# Minibinder design against an AsnC family transcriptional regulator

The target is an AsnC family transcriptional regulator from Actinomycetota, possibly a single domain of it.

Target sequence: MITGYRATVDLRALNRPVQALLAVRIRPPSREVIEGFKTYLMTLPEVLSVYVVAGSDDFLVHVAVPDVDRLHAFLMDRFSGRREVVDFRSSIIYQHVAGEAIAPLE

Starting binder sequence: ESARERQRRRNRESARRGLRRAAENGEDAITFNVEGVQYELPIPPDLEEAERAADAIVRMMAQLAGGDEDEYRREYEAILERIRRRQQ

The predicted pose of the binder on its target:
């Protein structure tokens, strides 16, 4: 089932060559807090994708920004002060390789 | 020393500790803290790639944590030497 169509975009052409993956831990990890934080993340133009995960972290957030100064400002402004965020860490992405085909498995 | 200058010094010290830990412990990333934000800069496991990435890595460290790119570059050399020994 195809749910939509999206073009592949060159992030460098959009002035967003710096990418990071944020691992974010929420407290309390209740449904209401998780849904609220998810909704908040979807308002942020720097965010490319949001993953709600199980484990030691609650969210993985893929972001793309113009440079590392803008990355730092974004993290300070949008994450460091939020009451529900226990901690987070930012892993700089050197390479992202997408799978070529989406097909049913076995 | 002002609060701002103290914070800048803490940032630089964290970055250098991250470089030293990576070199001493063989960690896969340089980890450091800037103003409460934790950063991880993955280190390419291949020597040639790690060498190619050196300038970009130390530039990002200086942009994020402040300090001297040349000093960070010298400390990064210990990481490269560890990778070199592992591949030989």
């Amino acid at each position: 089932m195809i749910t939509g169509y999206r073009a592949t975009v060159d992030l460098r052409a959009l002035n967003r060559p710096v990418q990071a993956l944020l691992a974010v831990r929420i407290r309390p990890p209740s449904r209401e807090v998780i849904e609220g934080f998810k909704t908040y993340l979807m308002t942020l133009p720097e965010v490319l994708s949001v993953y709600v995960v199980a484990g030691s972290d609650d969210f993985l957030v893929h972001v793309a920004v113009p440079d590392v100064d803008r990355l730092h400002a974004f993290l300070m402004d949008r994450f460091s002060g939020r009451r529900e965020v226990v901690d987070f860490r930012s892993s700089i992405i050197y390479q992202h390789v997408a799978g070529e085909a989406i097909a049913p498995l076995e | 020393e002002s609060a701002r200058e103290r914070q800048r010094r803490r940032n630089r010290e964290s970055a250098r500790r991250g470089l030293r830990r990576a070199a001493e412990n063989g960690e896969d990333a340089i980890t450091f803290n800037v103003e409460g934000v934790q950063y991880e800069l993955p280190i390419p496991p291949d020597l040639e790639e790690a060498e190619r990435a050196a300038d970009a890595i130390v530039r990002m460290m200086a942009q994020l944590a402040g300090g001297d790119e040349d000093e960070y570059r010298r400390e990064y050399e210990a990481i490269l030497e560890r990778i070199r020994r592992r591949q030989q």

All structures and outcomes here are computed predictions, with no experiment to confirm them.

## Trial 1

Swapping binder Glu35 to Arg, Glu40 to Lys, Leu41 to Ile and Leu64 to Phe gives a far poorer predicted binder. In the starting design, Glu35 hydrogen-bonds to target His72, Glu40 forms a salt bridge with target Arg89, and the leucines touch target Ile92 and Val68, respectively. The variant cannot be placed reliably. Reversing two charges may upset the polar contacts, but no single swap can be blamed.

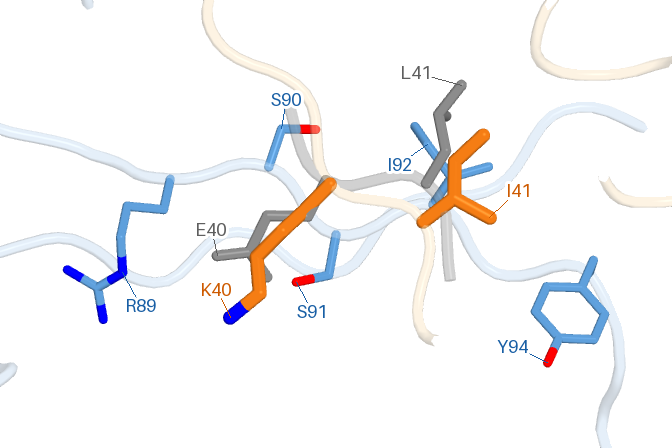
Glu40 to Lys and Leu41 to Ile near target Arg89 and Ile92, with old side chains gray, new ones orange and target residues blue. Only one of the repeated predictions is pictured each time, with dashes for its possible hydrogen bonds; a bond that most other predictions lack is treated as absent in the text.

## Trial 2

Binder Gln38 to Ala is predicted to be harmless but brings no gain, so the starting design remains the running best. Both residues rest against target Arg89 and make a backbone hydrogen bond with target Ser90. This strand pairing uses main-chain atoms, which probably explains why a shorter side chain suffices.

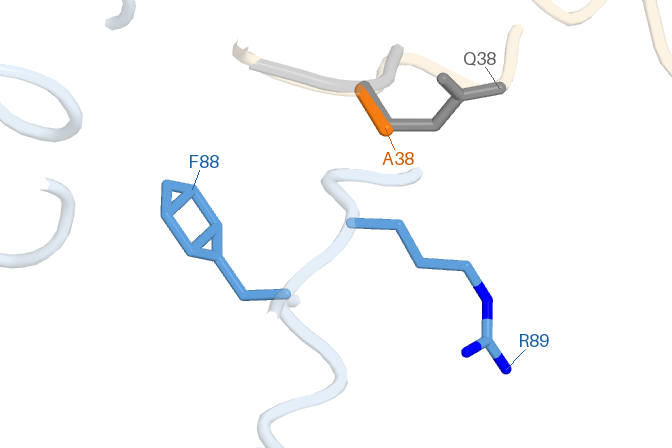
Gln38 to Ala beside target Phe88 and Arg89.

## Trial 3

The calculation is indifferent to Met60 to Ile, in the binder's second helix, and the swap is not kept. Methionine touches target Val68 and Ile92, whereas isoleucine touches Ile92 and Tyr94. Binder Glu40 also gains packing against target Arg89. One hydrophobic contact seems to replace another at little cost.

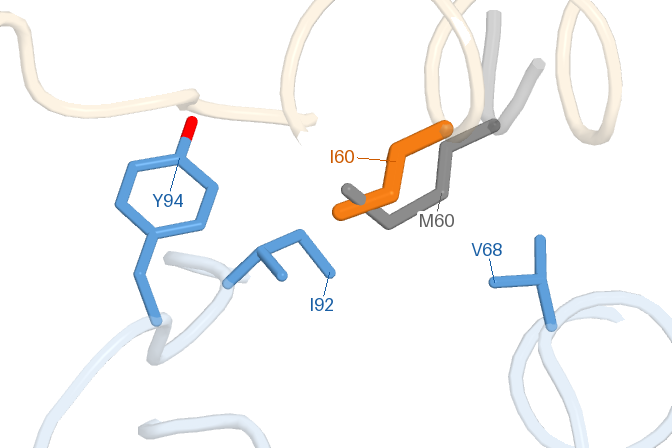
Met60 to Ile with target Val68, Ile92 and Tyr94.

## Trial 4

Pro44 to Thr, in a binder loop, leaves predicted binding about the same and is set aside. Proline only grazes target Tyr94, while threonine makes a backbone hydrogen bond to it. The new bond may merely replace one with water, or be offset by a more flexible loop.

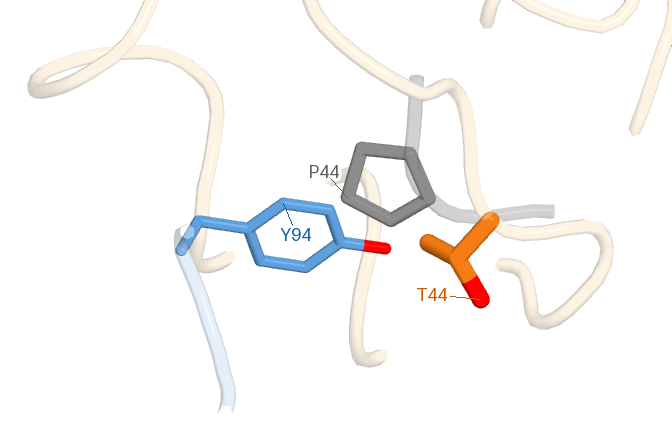
Pro44 to Thr next to target Tyr94.

## Trial 5

Together, binder Glu35 to Pro, Gln38 to Glu, Glu40 to Ala and Leu64 to Asn are strongly disfavored by the calculation. No dependable complex emerges, so only the old contacts offer clues. Proline lacks Glu35's hydrogen-bonding side chain near target His72, alanine cannot form a salt bridge with target Arg89, and asparagine is a polar neighbor for target Val68. Any of these could contribute.

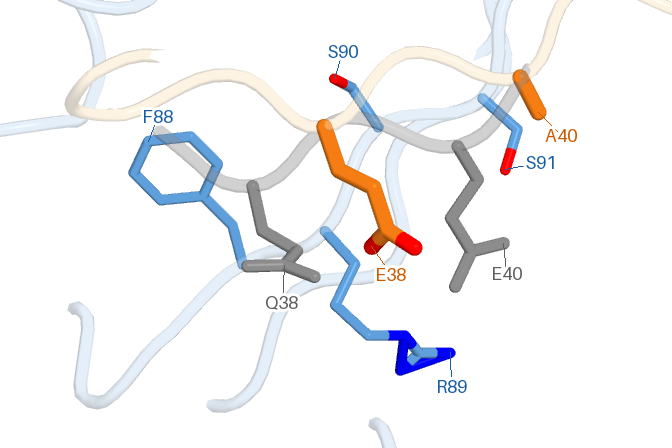
Glu40 to Ala and Gln38 to Glu along target Phe88 through Ser91.

## Trial 6

Binder Phe32 to Leu, Val34 to Leu, Glu40 to Thr and Arg85 to Glu are predicted to be very harmful as a set. Leu34 only brushes target His72, where valine sits snugly, and binder Glu35 loses its packing against target Met76. Thr40 keeps the backbone bonds to target Ser90 and Ile92 but gives up the Arg89 salt bridge and the Ser91 hydrogen bond. Positions 32 and 85 make no lasting target contact, though they could affect the binder's fold. These possible causes cannot be separated here.

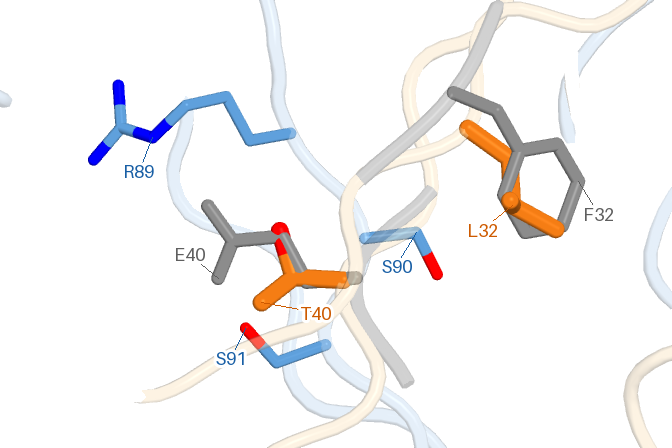
Glu40 to Thr and Phe32 to Leu, with target Arg89, Ser90 and Ser91.

## Trial 7

The design carrying Val34 to Pro, Glu35 to Met, Tyr39 to Asp and Glu40 to Gly is a much poorer predicted binder. Its position on the target is uncertain. The original residues 34, 35 and 39 all contact target His72, and Tyr39 also reaches target Leu71 and Leu75. Losing that ring could matter, as could putting proline and glycine, both poor strand formers, into the binder's strands.

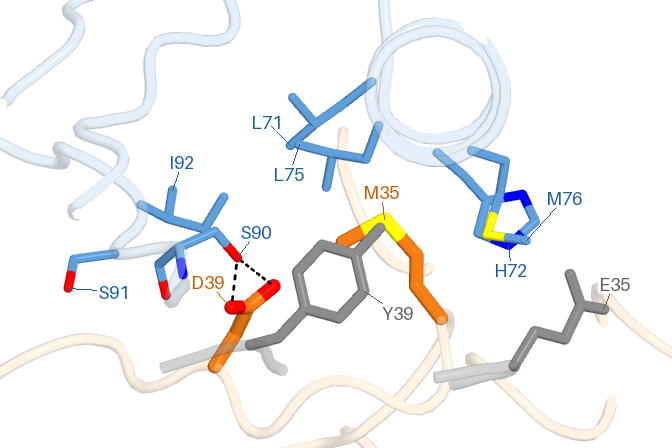
Tyr39 to Asp and Glu35 to Met near target Leu71, His72, Leu75 and Met76.

## Trial 8

Gln63 to Arg, in the binder's second helix, is favored by the calculation and gives a new running best. Glutamine lies against target Val68. Arginine keeps that contact and adds a salt bridge with target Asp69. Its long side chain appears to suit both neighbors, offering a hydrocarbon stem to the valine and a positive tip to the aspartate.

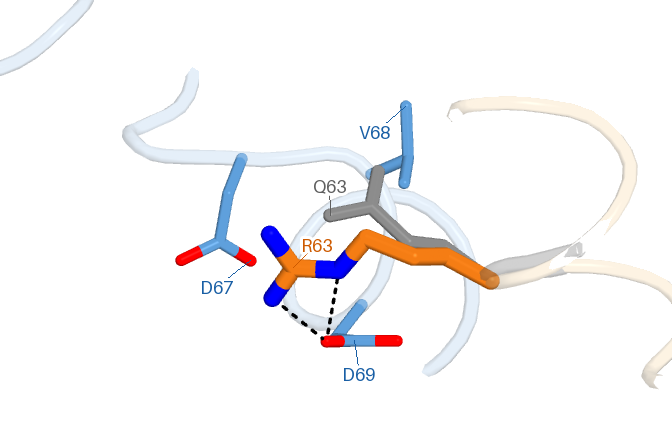
Gln63 to Arg beside target Asp67, Val68 and Asp69.

## Trial 9

Binder Val37 to Lys is predicted to be very harmful relative to the running best, which now carries Arg63. Valine nestles among target His72, Leu75, Met76 and Phe88, and with lysine no reliable bound arrangement is found. This largely hydrophobic pocket probably cannot accommodate a long, charged side chain that must shed water to enter.

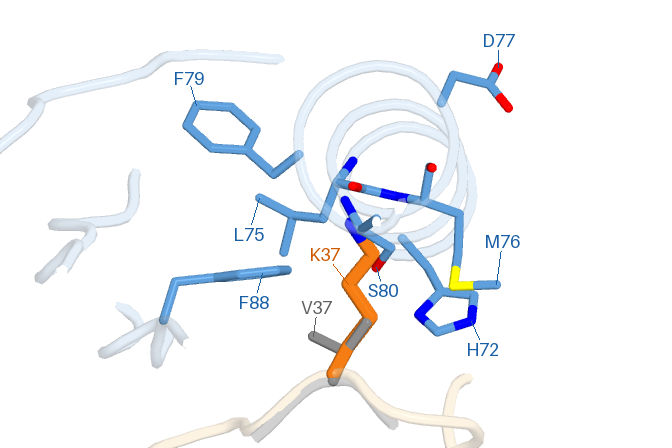
Val37 to Lys, laid onto the earlier design's pose, among target His72, Leu75, Met76 and Phe88.

## Trial 10

Pro42 to Tyr, in the binder's second strand, yields a better predicted binder and joins Arg63 in the running best. Before the swap, proline touches target Ile92 and Tyr94, while tyrosine lies against Tyr94 alone. The contacts do not by themselves explain the gain. An aromatic ring may meet the target tyrosine more broadly, or the strand may benefit from losing proline.

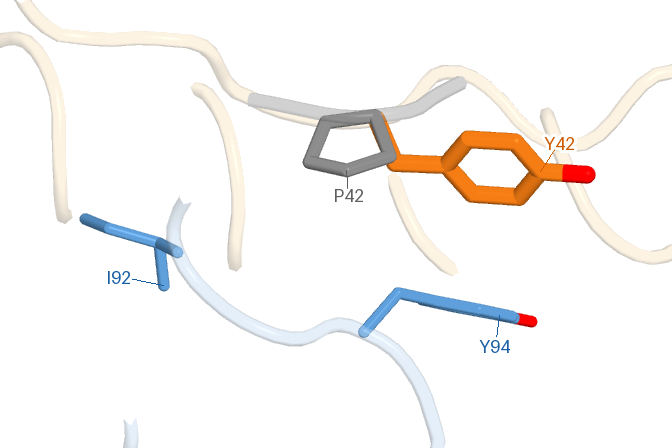
Pro42 to Tyr with target Ile92 and Tyr94.

## Trial 11

The calculation strongly disfavors Glu49 to Arg, in the binder's second helix. Glutamate only skims target Tyr94, and arginine has no consistent target contact. Elsewhere, binder Tyr39 loses its packing with target Leu71, as does binder Pro44 with target Tyr94. The damage therefore looks indirect, perhaps because the charge reversal shifts the binder's shape or seating.

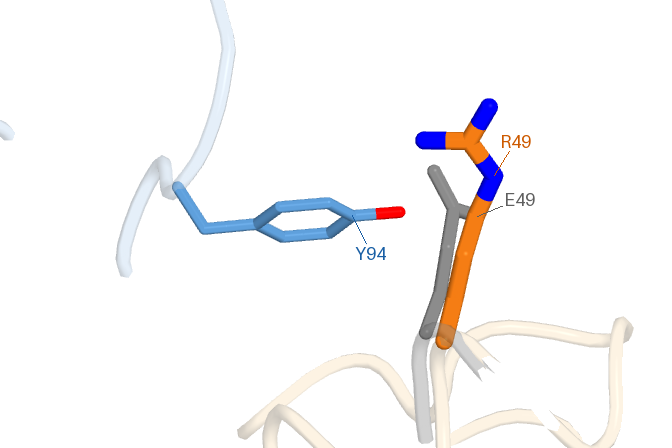
Glu49 to Arg near target Tyr94.

## Trial 12

Combining binder Val37 to Ile, Tyr39 to Met, Leu41 to Ile and Glu49 to Arg produces a far poorer predicted binder. The complex is too uncertain to show new contacts. Methionine cannot reproduce Tyr39's hydrogen bond to target His72, but the set also includes Arg49, which is strongly disfavored alone. The result thus says little about the other three swaps.

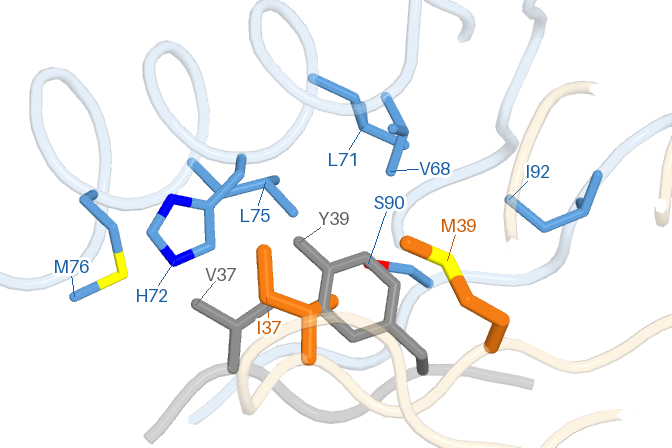
Tyr39 to Met and Val37 to Ile near target Leu71, His72, Leu75 and Met76.

## Trial 13

Binder Glu35 to Lys, Tyr39 to Asp, Glu40 to Asp and Pro44 to Ala are jointly predicted to be very harmful. The variant has no trustworthy placement. The swaps put contacts at risk across the site: Glu35 and Tyr39 with target His72, Glu40 with target Arg89, and Pro44 with target Tyr94. Their individual shares are unknown.

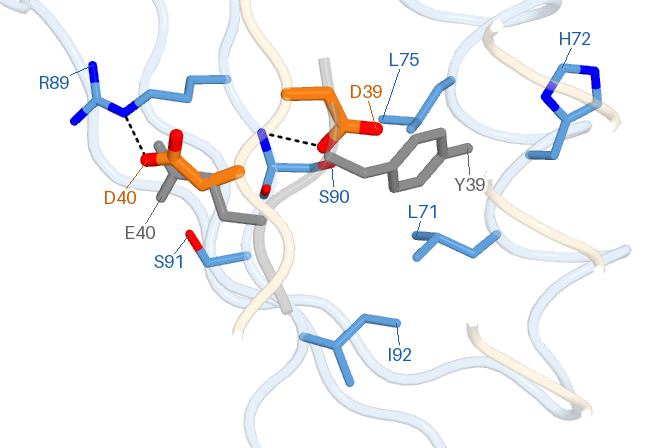
Glu40 to Asp and Tyr39 to Asp with target His72, Leu75, Arg89 and Ile92.

## Trial 14

With binder Val37 to Ile, Tyr39 to Asn, Leu41 to Tyr and Tyr42 to Lys, the design is heavily disfavored by the calculation. No clear binding mode remains. The set removes the rings that meet target Leu75 and Tyr94 and adds bulk beside target Ile92, so lost packing and crowding are both plausible causes.

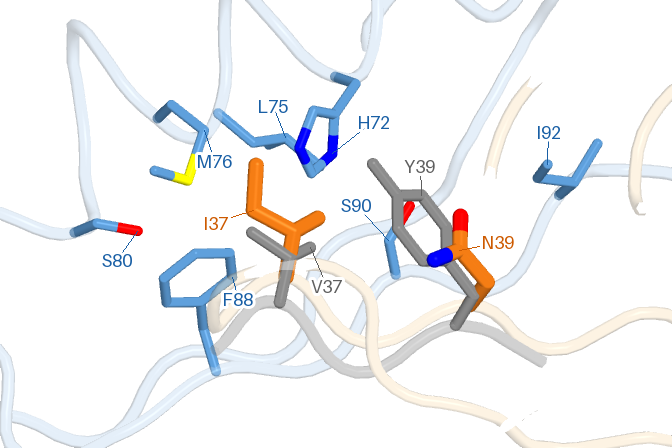
Val37 to Ile and Tyr39 to Asn, laid onto the earlier design's pose, near target His72, Leu75 and Phe88.

## Trial 15

On its own, binder Tyr39 to Asp makes a much poorer predicted binder. Tyrosine spans the target's helix and strand, touching Leu71, His72, Leu75, Ser90 and Ile92 and hydrogen-bonding to His72. The aspartate variant cannot be positioned with confidence, probably because a short, charged side chain leaves this mostly nonpolar surface unfilled. This swap could be enough to account for trials 7 and 13.

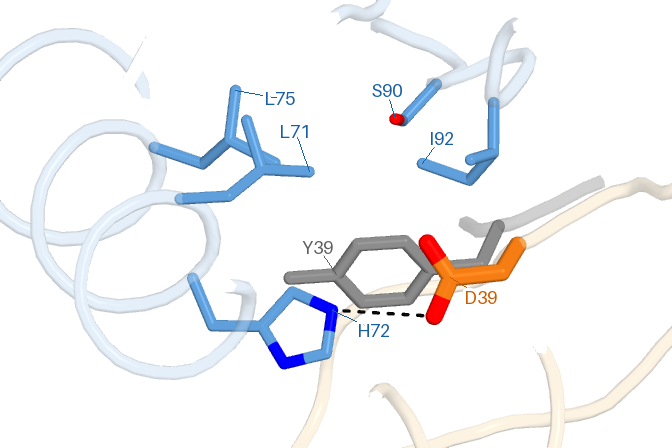
Tyr39 to Asp among target Leu71, His72, Leu75, Ser90 and Ile92.

## Trial 16

Binder Ala3 to Glu, Glu35 to Asp, Val37 to Ile and Glu40 to Thr are predicted to be helpful as a set, and all four enter the running best. Asp35 retains the hydrogen bond to target His72 and the contact with Met76, and now also packs against His72. Ile37 meets the same pocket residues as valine, perhaps filling the space better with its extra carbon. Glu3 makes no regular target contact.

Thr40 loses the salt bridge to target Arg89 and the hydrogen bond to Ser91 but preserves the backbone pairing, and threonine generally suits strands. No swap earns individual credit, though the salt bridge is evidently dispensable in this setting.

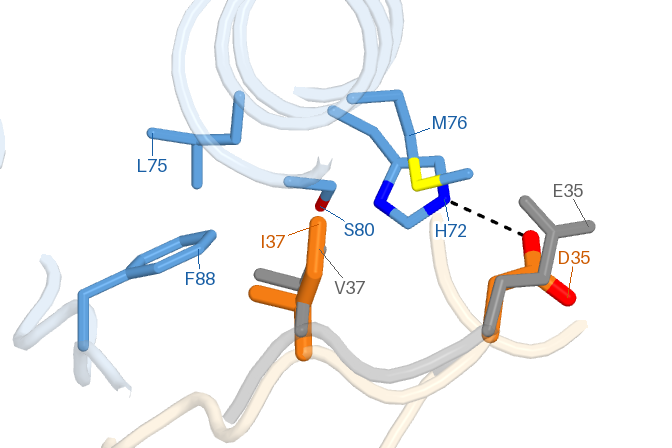
Val37 to Ile and Glu35 to Asp with target His72, Leu75, Met76 and Phe88.

## Trial 17

Swapping binder Asp35 to Glu, Tyr39 to Ser, Leu41 to Tyr and Glu49 to Asp is strongly disfavored by the calculation. The bound arrangement is unresolved. Serine is too small to span target Leu71, Leu75 and Ile92 as Tyr39 does. That fits the other losses involving position 39, although the accompanying swaps may contribute.

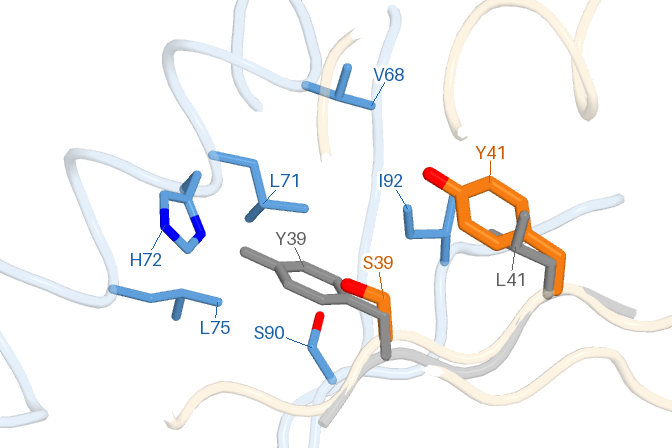
Tyr39 to Ser and Leu41 to Tyr, laid onto the earlier design's pose, near target Val68, Leu71, His72 and Ile92.

## Trial 18

Binder Asp35 to Asn is predicted to be harmful, so aspartate stays. Asp35 hydrogen-bonds to target His72 and sits against both His72 and Met76, whereas asparagine makes only glancing contact with them. Since the two side chains are similar in size, the negative carboxylate is probably what holds this loop near the histidine.

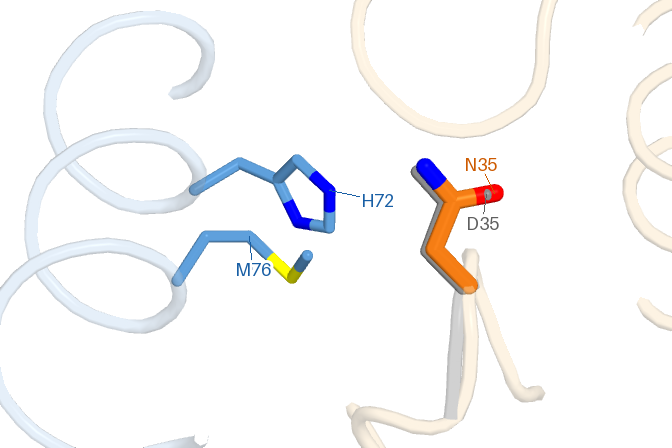
Asp35 to Asn beside target His72 and Met76.

## Trial 19

Binder Gln38 to Ser is predicted to be harmless, with no advantage, and the running best is unchanged. Serine loses the packing against target Arg89 but retains the backbone bond to target Ser90. As with alanine in trial 2, the main chain seems to do the work here.

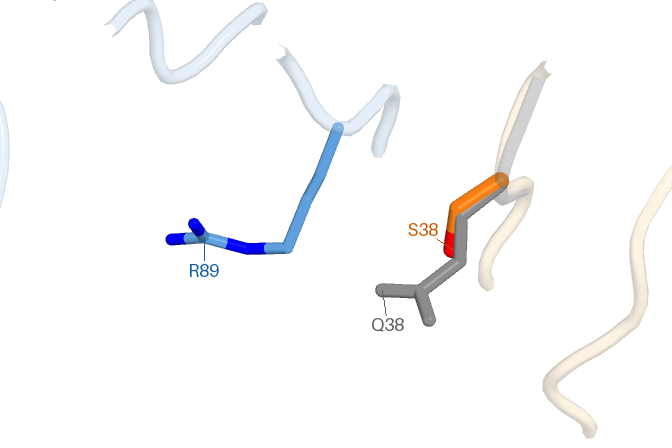
Gln38 to Ser next to target Arg89.

## The overall best design

The design from trial 16 is the overall best, a far better predicted binder than the start, with a confidently modelled interface. It carries Ala3 to Glu, Glu35 to Asp, Val37 to Ile, Glu40 to Thr, Pro42 to Tyr and Gln63 to Arg.

Final binder sequence: ESERERQRRRNRESARRGLRRAAENGEDAITFNVDGIQYTLYIPPDLEEAERAADAIVRMMARLAGGDEDEYRREYEAILERIRRRQQ

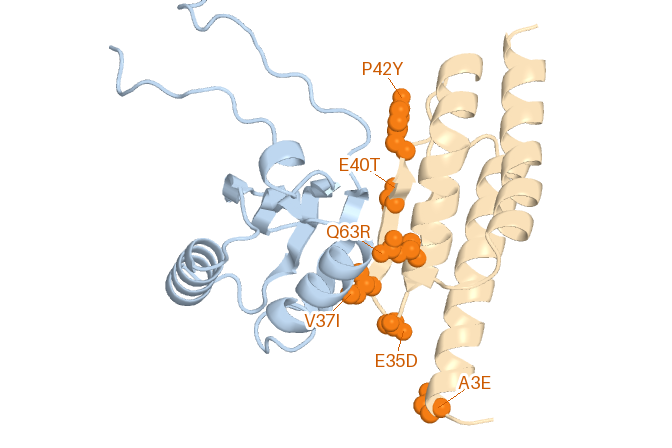
The final complex, with the target pale blue, the binder pale orange and side chains that differ from the start as orange spheres.

## What this target wants from a binder

The predictions favor a binder strand that pairs with target Ser90 and Ile92 through the backbone of positions 38 and 40. Position 38 accepts Gln, Ala or Ser, and position 40 can be Glu or, in the final combination, Thr. The alternating side chains supply the packing: Val or Ile at 37 in the pocket around target Leu75, Met76 and Phe88, Tyr at 39 between the target's helix and strand, and Leu at 41 against target Ile92.

Around this core, the calculation favors an acidic residue at binder position 35 for target His72, Tyr at 42 for target Tyr94, and Arg at 63 for target Asp69. Binder Met60 and Leu64 give target Val68 hydrophobic cover, and Ile is also tolerated at 60.

The clearest things to avoid are a charged side chain at binder position 37 or 39, an amide in place of the acid at 35, and a charge reversal at 49, which is predicted to be very harmful even though that position hardly meets the target.